Changing a minibinder against a DUF7344 domain

The target is a DUF7344 domain-containing protein from an unclassified Halogeometricum.

Target sequence: MTDSRPEQTSAPPSESGSALDSPPQDACYDVLADRRRRYAVESLGECQTPMAVADLADEVAAREHAAPLADVSDEERERVLISLHHLHLPKLADWEVVEYARERGNVSLTPEGERVRAFLDDVTDVLL

Starting binder sequence: PSPALRKARRALREMPREFEEHERVLREAGLSESERARERKDMMLYHLRLIVRILEAEDAAAQ

Folding the sequences together gives this model.
């Protein structure tokens, strides 16, 4: 006859707590910390999603140049696309900020991504 | 230490790892050394400005 004390008999504790510390705690600041990640999340919040990654790259490139897309070179648009596809979208997906359908080449915000976008809206005028 | 100071310290500590990962990805994608150097410089300047702005905002709020 064993007295499990007041419901401390939870499922075995998660030993990998450190693996979970980064995405939930700091996704807002992790997004804020890189200009292209910030612009990507902002663009996804302003456009209908799912959004083609190439179209997202065009929106981000225009923001980086503070200019219409017609004024952005094809080479710069390609560099932004490479950076988003290989680096930023995988990170945003790992942080559960976006759903990135790599095979289909499209991306959308998750509910967490919408919360991150709201944070960015609140702090951009103050911090940036 | 204040929350802003902790965030700034963490950002500084993680910068070398983020810069190395960014460099590797762009190199594997075929960007030239000069293109990658420019990307790293831009990334570094943005991080530094952000850290300064976070610290300034926290100081102003504490007044």
């Amino acid at each position: 006859m064993t007295d499990s004390r007041p419901e401390q008999t939870s499922a075995p504790p998660s030993e990998s707590g450190s693996a979970l510390d980064s995405p939930p705690q700091d996704a807002c600041y992790d997004v804020l910390a890189d200009r292209r990640r910030r612009y990507a999340v902002e663009s996804l919040g302003e456009c209908q999603t799912p959004m083609a990654v190439a179209d997202l790259a065009d929106e981000v490139a225009a923001r980086e140049h503070a200019a219409p897309l017609a004024d952005v070179s094809d080479e710069e648009r390609e560099r932004v696309l490479i950076s988003l596809h290989h680096l930023h979208l995988p990170k945003l997906a790992d942080w559960e900020v976006v759903e990135y359908a790599r095979e289909r080449g499209n991306v959308s915000l998750t509910p967490e991504g919408e919360r991150v976008r709201a944070f960015l809206d609140d702090v951009t005028d103050v911090l940036l | 230490p204040s929350p802003a100071l902790r965030k700034a310290r963490r950002a500084l500590r993680e910068m070398p790892r983020e810069f190395e990962e960014h460099e590797r990805v762009l190199r594997e994608a075929g960007l030239s050394e000069s293109e990658r150097a420019r990307e790293r410089k831009d990334m570094m300047l943005y991080h530094l400005r952000l850290i300064v702005r976070i610290l300034e905002a926290e100081d102003a709020a504490a007044q």

Every structure and effect on binding here is computed, so each is a plausible estimate and none is a measurement.

1. Q: The binder's F19, in helix 1, has no steady target contact, while R53, in helix 2, rests on target L127 and hydrogen-bonds to its backbone. What do F19I and R53S do? A: The candidate is predicted to bind more tightly and becomes the parent. S53 keeps both interactions, I19 stays clear of the target, and binder H22 gains a hydrogen bond to target S83. Arginine's length seems unnecessary here, though neither change can be credited alone.

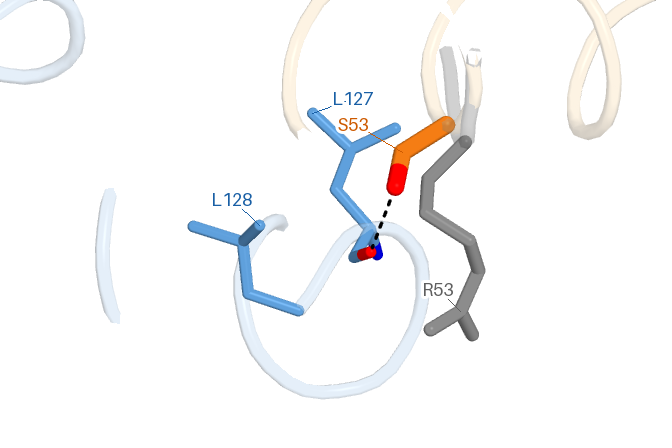
R53S near target L127 and L128, with the old binder overlaid on the new pose, the old side chain gray, the new one orange and target residues blue. Only one of the repeated predictions is pictured each time, with dashes for its possible hydrogen bonds; some don't hold up in repeat predictions, and the text doesn't count them.

2. Q: Binder H22, in helix 1, hydrogen-bonds to target R36 and S83 and lies against L87. How does H22D fare? A: The modelled interface deteriorates, and the parent stays. D22 still touches L87 and forms a salt bridge with target K91, but the hydrogen bonds go, as do the salt bridges from binder R10 and E18 to target D30 and R37. These losses probably outweigh the new bridge and some added packing by binder V25 and L26.

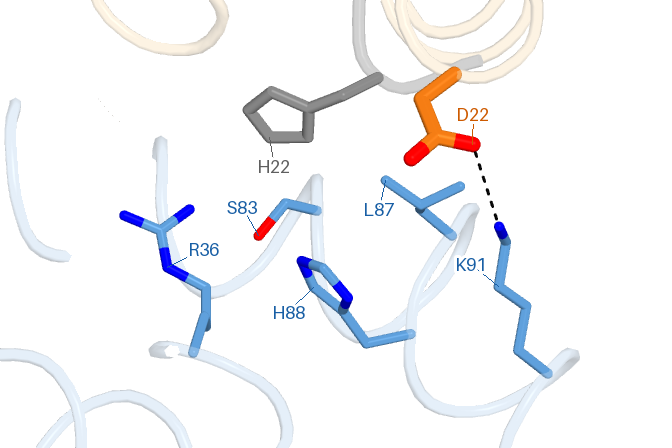
H22D with target R36, S83, L87, H88 and K91.

3. Q: In binder helix 2, D42 grazes target R35 and L50 sits against L32 and A33. What follows from D42H with L50F? A: Predicted binding is far weaker, and both are dropped. The binder cannot be placed reliably. Phenylalanine may crowd leucine's spot, or losing an acid near R35 may matter.

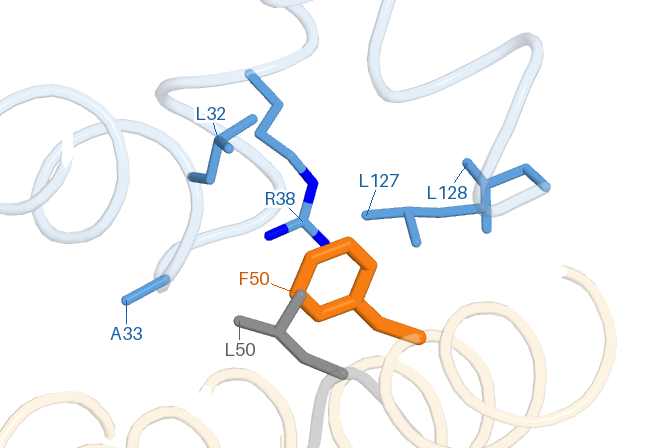
L50F with target L32, A33, R38, L127 and L128.

4. Q: Binder R10, in helix 1, forms a salt bridge with target D30. Does R10K matter? A: The modelled interface is about as good as before, and the parent keeps arginine. K10 makes the same bridge, suggesting that either positive side chain serves.

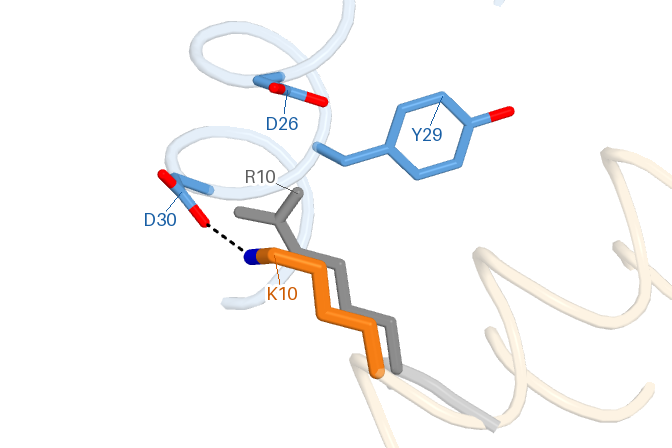
R10K with target D26, Y29 and D30.

5. Q: In binder helix 1, P3 has no lasting target contact and A29 touches target I82. What comes of P3K and A29G? A: This candidate is predicted to bind much more weakly and is discarded. Its position on the target is uncertain. Glycine removes the methyl group that met I82 and may loosen the helix, but P3K could also contribute.

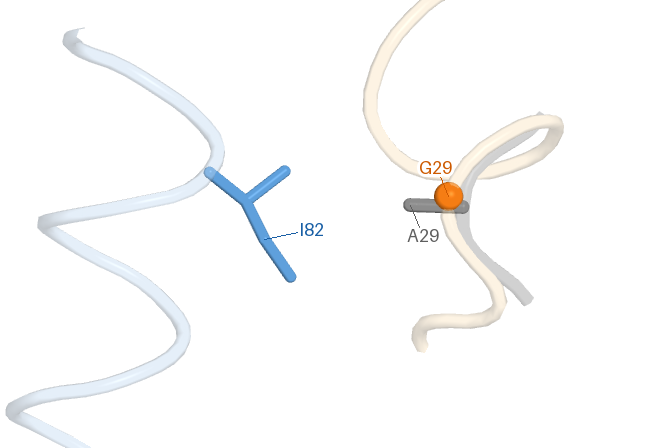
A29G beside target I82, overlaid on the parent's pose.

6. Q: Along binder helix 2, E39 forms salt bridges with target R36 and R79, S53 contacts L127 and its backbone, and A57 brushes V126 and L127. How do E39Y, S53W and A57V fare? A: The modelled interface deteriorates sharply, so none is kept. No dependable binding arrangement emerges. Losing the acid's bridges could be responsible, as could extra bulk near the target's C-terminus.

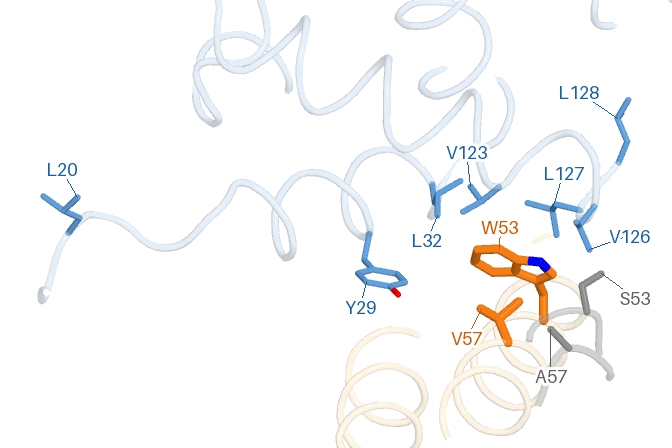
S53W and A57V with target residues including L20, V126, L127 and L128.

7. Q: Binder H47, in helix 2, hydrogen-bonds to the backbone of target A33. What does H47L do? A: Much weaker binding is predicted, and the parent stands. The binder has no well-defined placement. Leucine's side chain cannot make that hydrogen bond, and its branched shape may fit poorly where a flat ring was.

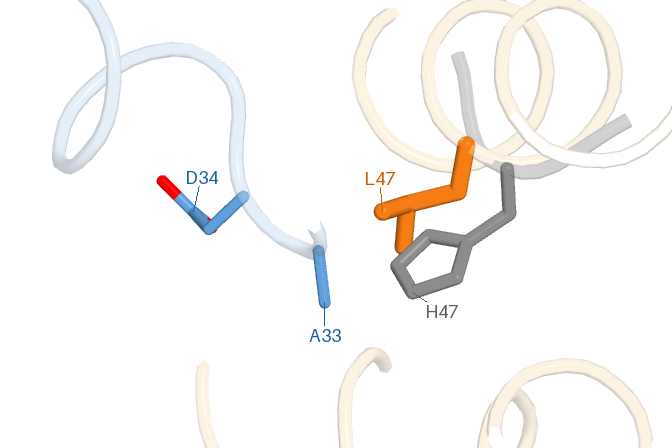
H47L near target A33 and D34, overlaid on the parent's pose.

8. Q: Binder E18, in helix 1, pairs with target R37 but lies near the like-charged D34. In helix 2, Y46 hydrogen-bonds to R38 and the L32 backbone amid A33, D34, R35 and L128, while H47 bonds to the A33 backbone. What about E18I, Y46F and H47M? A: The candidate is predicted to bind more weakly and is set aside. It docks differently, with I18 on target Y29 and D30, F46 on L32, R38, L120 and V123, and M47 on Y29. The polar links that were removed probably helped fix the binder's orientation.

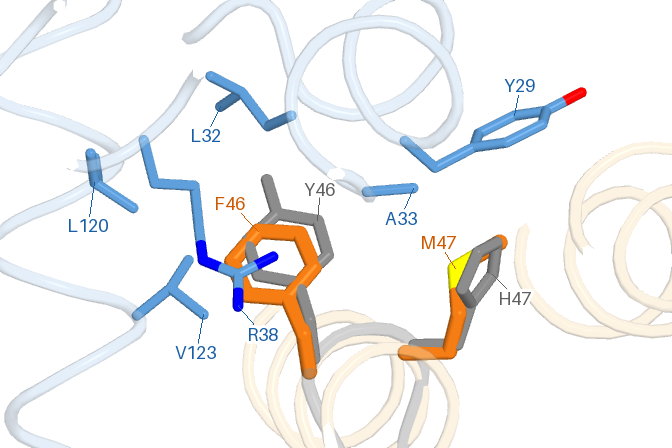
Y46F and H47M with target Y29, L32, A33, R38, L120 and V123, the old binder overlaid on the new pose.

9. Q: Binder D42 only skims target R35, and L50 nestles against L32 and A33. What happens with D42I and L50R? A: The modelled interface deteriorates greatly, and neither change survives. No trustworthy complex is predicted. Arginine would bring charge to a nonpolar patch, though the acid at 42 is also lost.

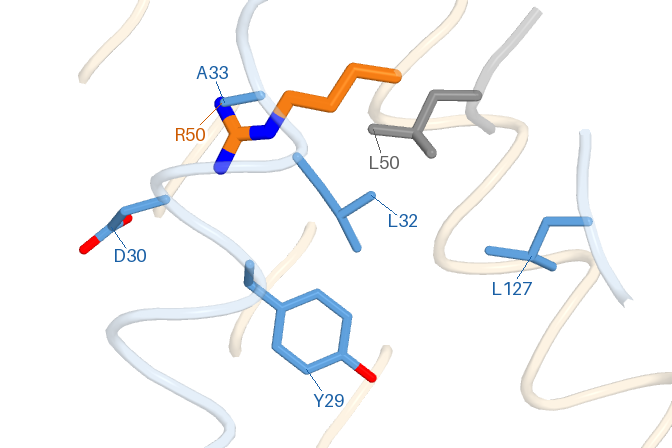
L50R with target Y29, D30, L32, A33 and L127.

10. Q: In binder helix 1, K7 lies against target Y29, and E18 pairs with R37 close to D34. What is the effect of K7P and E18R? A: Binding is expected to be far weaker, so the parent remains. The binder's placement is unresolved. Proline may distort the helix, while arginine at 18 could repel R37.

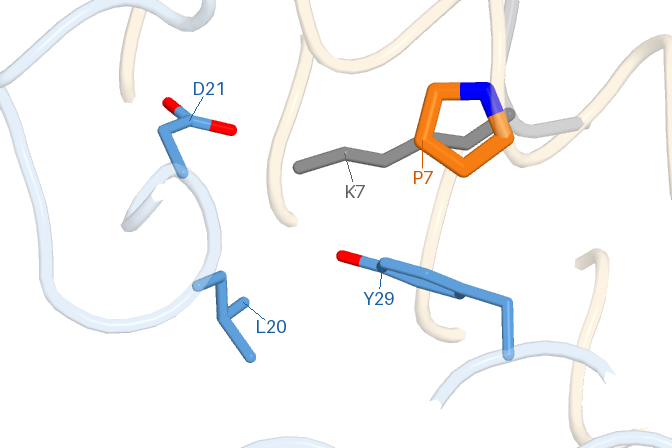
K7P near target L20, D21 and Y29, overlaid on the parent's pose.

11. Q: Binder E18 bridges to target R37, L26 in helix 1 lightly touches I82 and S83, and M43 in helix 2 grazes D34. How do E18R, L26T and M43K fare? A: The modelled interface deteriorates severely, and all are dropped. No clear arrangement is found. Added positive charge may suit this arginine-rich surface poorly, but threonine's smaller size and weaker helix preference could matter too.

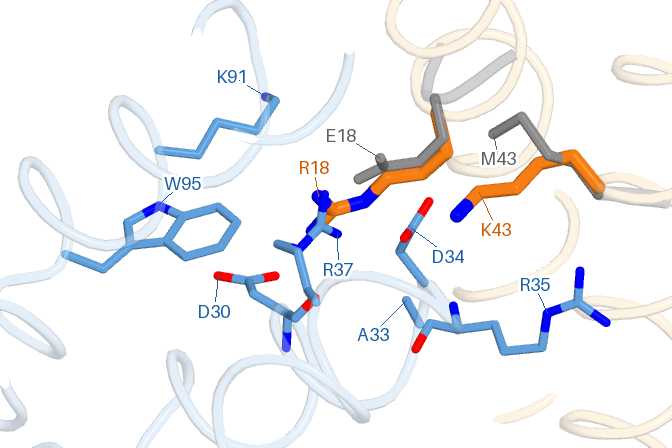
E18R and M43K with target residues including D34, R35, R37 and K91, overlaid on the parent's pose.

12. Q: Binder I19 makes no steady target contact, and H47 bonds to the backbone of target A33. What do I19F and H47M bring? A: The candidate is predicted to bind far more weakly and is not kept. It lacks a reliable docking position. Since the starting binder tolerated F19, suspicion falls on methionine, which has neither histidine's ring nor its hydrogen bond.

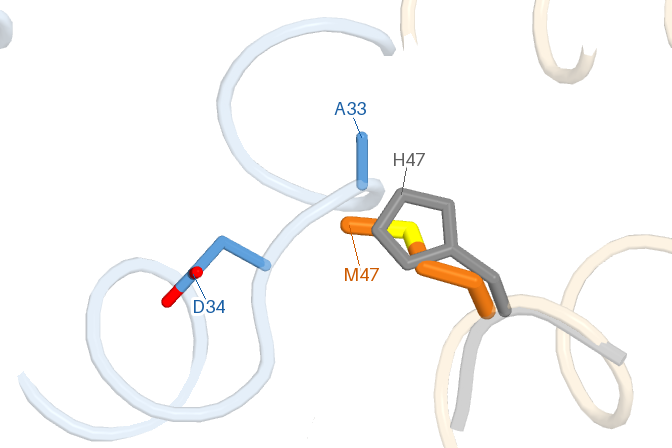
H47M near target A33 and D34, overlaid on the parent's pose.

13. Q: Binder E39 pairs with target R36 and R79, D42 brushes R35, and Y46 sits along L32 to R35, hydrogen-bonding to R38 and the L32 backbone. What results from E39D, D42Q and Y46R? A: Predicted binding falls steeply, and the parent is retained. The complex is too uncertain to show contacts. Shortening one acid, neutralizing another and putting arginine near R35 and R38 could each spoil the match to this positive surface.

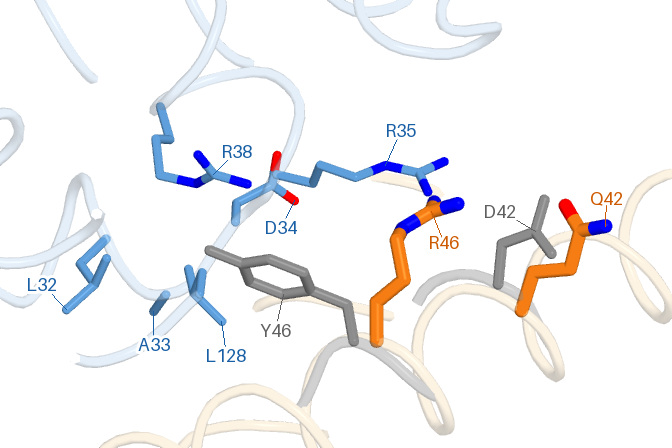
Y46R and D42Q with target residues including L32, R35 and R38, overlaid on the parent's pose.

14. Q: Binder E23, in helix 1, has no consistent contact with the target. What does E23D do? A: The modelled interface improves, and this candidate becomes the parent. D23 makes no steady contact either, so the contacts leave the gain unexplained.

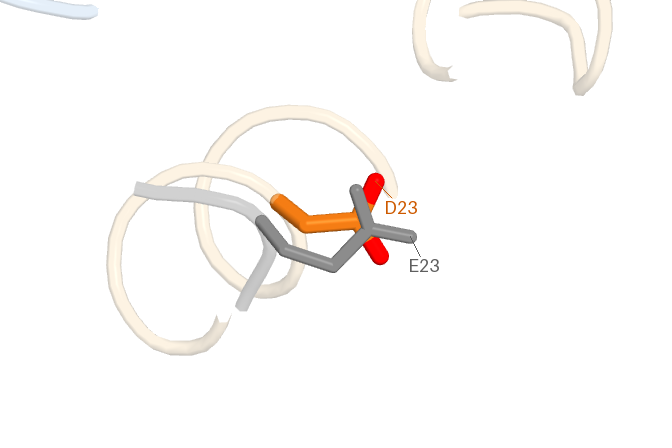
E23D, with no target residue close enough to draw.

15. Q: Binder E39 bridges to target R36 and R79 near the acidic E76, while D42 just reaches R35. What comes of E39Y with D42A? A: Far weaker binding is predicted, and both are rejected. The binder finds no convincing position. Removing two acids that face target arginines is a plausible cause, though their shares cannot be separated.

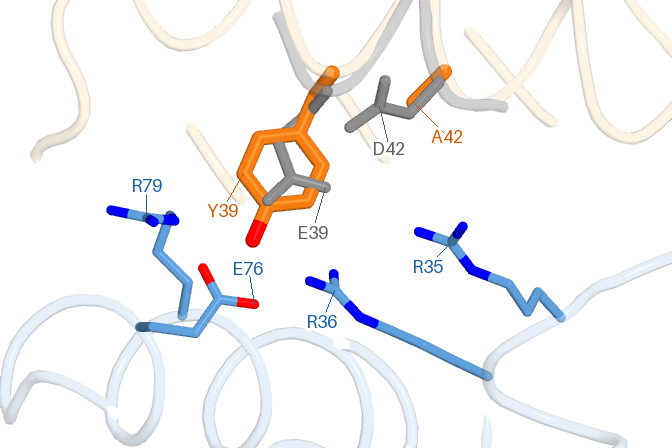
E39Y and D42A with target R35, R36, E76 and R79, overlaid on the parent's pose.

16. Q: Binder H22 bonds to target R36 and S83 and touches L87, H47 now only grazes A33, and S53 contacts L127 and its backbone. How do H22D, H47Y and S53L fare? A: The candidate is predicted to bind more tightly and becomes the parent. The binder shifts: D22 pairs with target K91, though near the like-charged D34, Y47 rests on A33, and L53 meets A19 and L20. Binder A4, K7 and A8 gain packing on target L20, D26 and Y29, respectively, while E18 loses its bridge to R37. H22D alone hurt an earlier parent, so the gain plausibly comes from the other changes or the combination.

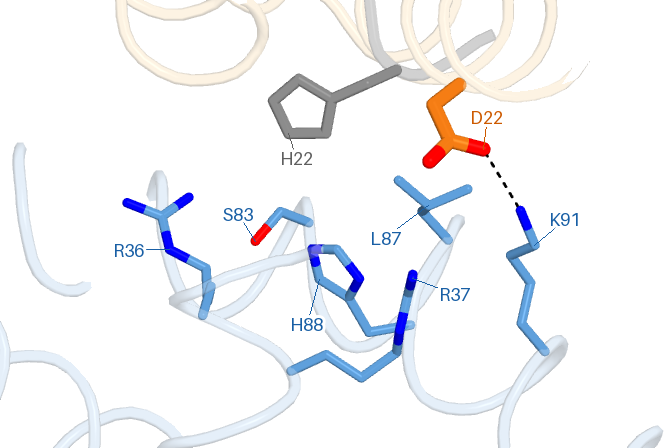
H22D with target R36, R37, S83, L87, H88 and K91.

17. Q: Binder A4, early in helix 1, touches target L20. What does A4V do? A: The modelled interface deteriorates, so alanine stays. V4 contacts target Y29 instead of L20, suggesting that the larger, branched side chain does not fit alanine's spot.

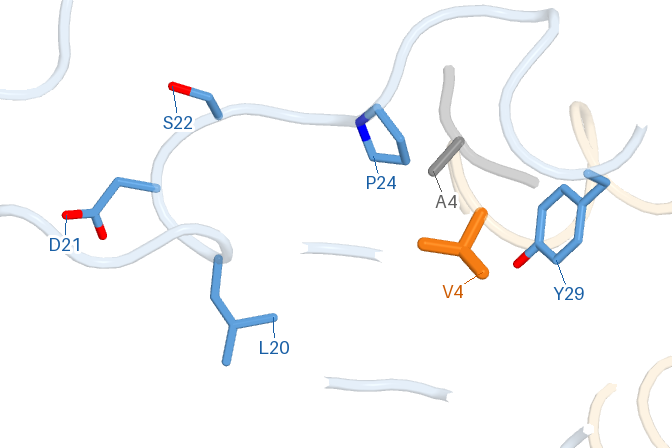
A4V with target L20, D21, S22, P24 and Y29.

18. Q: Binder L31, in the loop between the helices, leans on target I82. What follows from L31K? A: The candidate is predicted to bind much more weakly, and leucine stays. No credible placement is found. Lysine probably sacrifices the nonpolar contact while bringing positive charge near target R79.

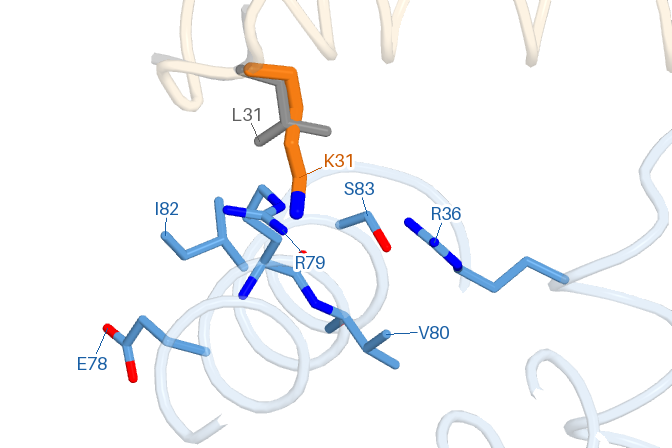
L31K with target residues including R36, R79 and I82, overlaid on the parent's pose.

The best design is candidate 16, predicted to bind far more tightly than the starting binder, with a confidently modelled interface. Its net changes are F19I, H22D, E23D, H47Y and R53L.

Final binder sequence: PSPALRKARRALREMPREIEEDDRVLREAGLSESERARERKDMMLYYLRLIVLILEAEDAAAQ

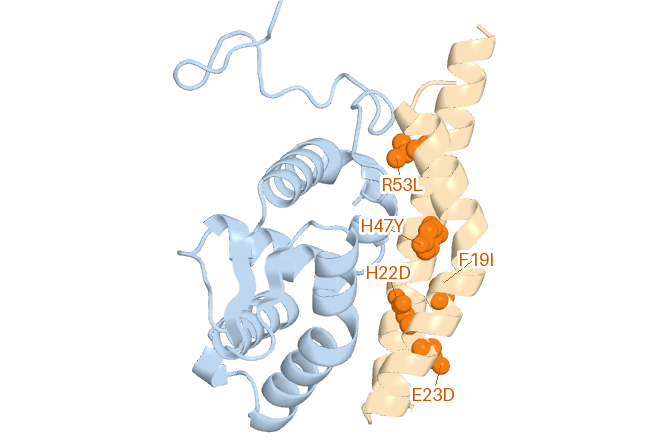
The final complex, with the target pale blue, the binder pale orange and side chains that differ from the start as orange spheres.

The predictions favor a binder that covers two largely nonpolar patches. On one, binder V25, L26, A29 and L31 meet target I82, S83, H86 and L87, with leucine strongly preferred to lysine at 31. On the other, binder A4, A8, A11, M43, Y46, Y47, L50 and L53 cover target A19, L20, Y29, L32, A33, L127 and L128. Here the favored design has a small residue at 4, a tyrosine at 46 that hydrogen-bonds to the target backbone, a ring at 47 and leucines at 50 and 53.

Around these patches, the predictions favor complementary charges. Binder K7 and R10 pair with target D26 and D30, and lysine also served at 10. Acids at binder 18 and 22 meet target K91, while those at 35 and 42 meet R36, R79 and R35. Changes to avoid on this evidence are A4V, L31K and H47L, each unfavorable alone. Removing acids that face target arginines, putting bulk or charge at 50, and placing proline or glycine within helix 1 also look risky, although these were tried only alongside other changes.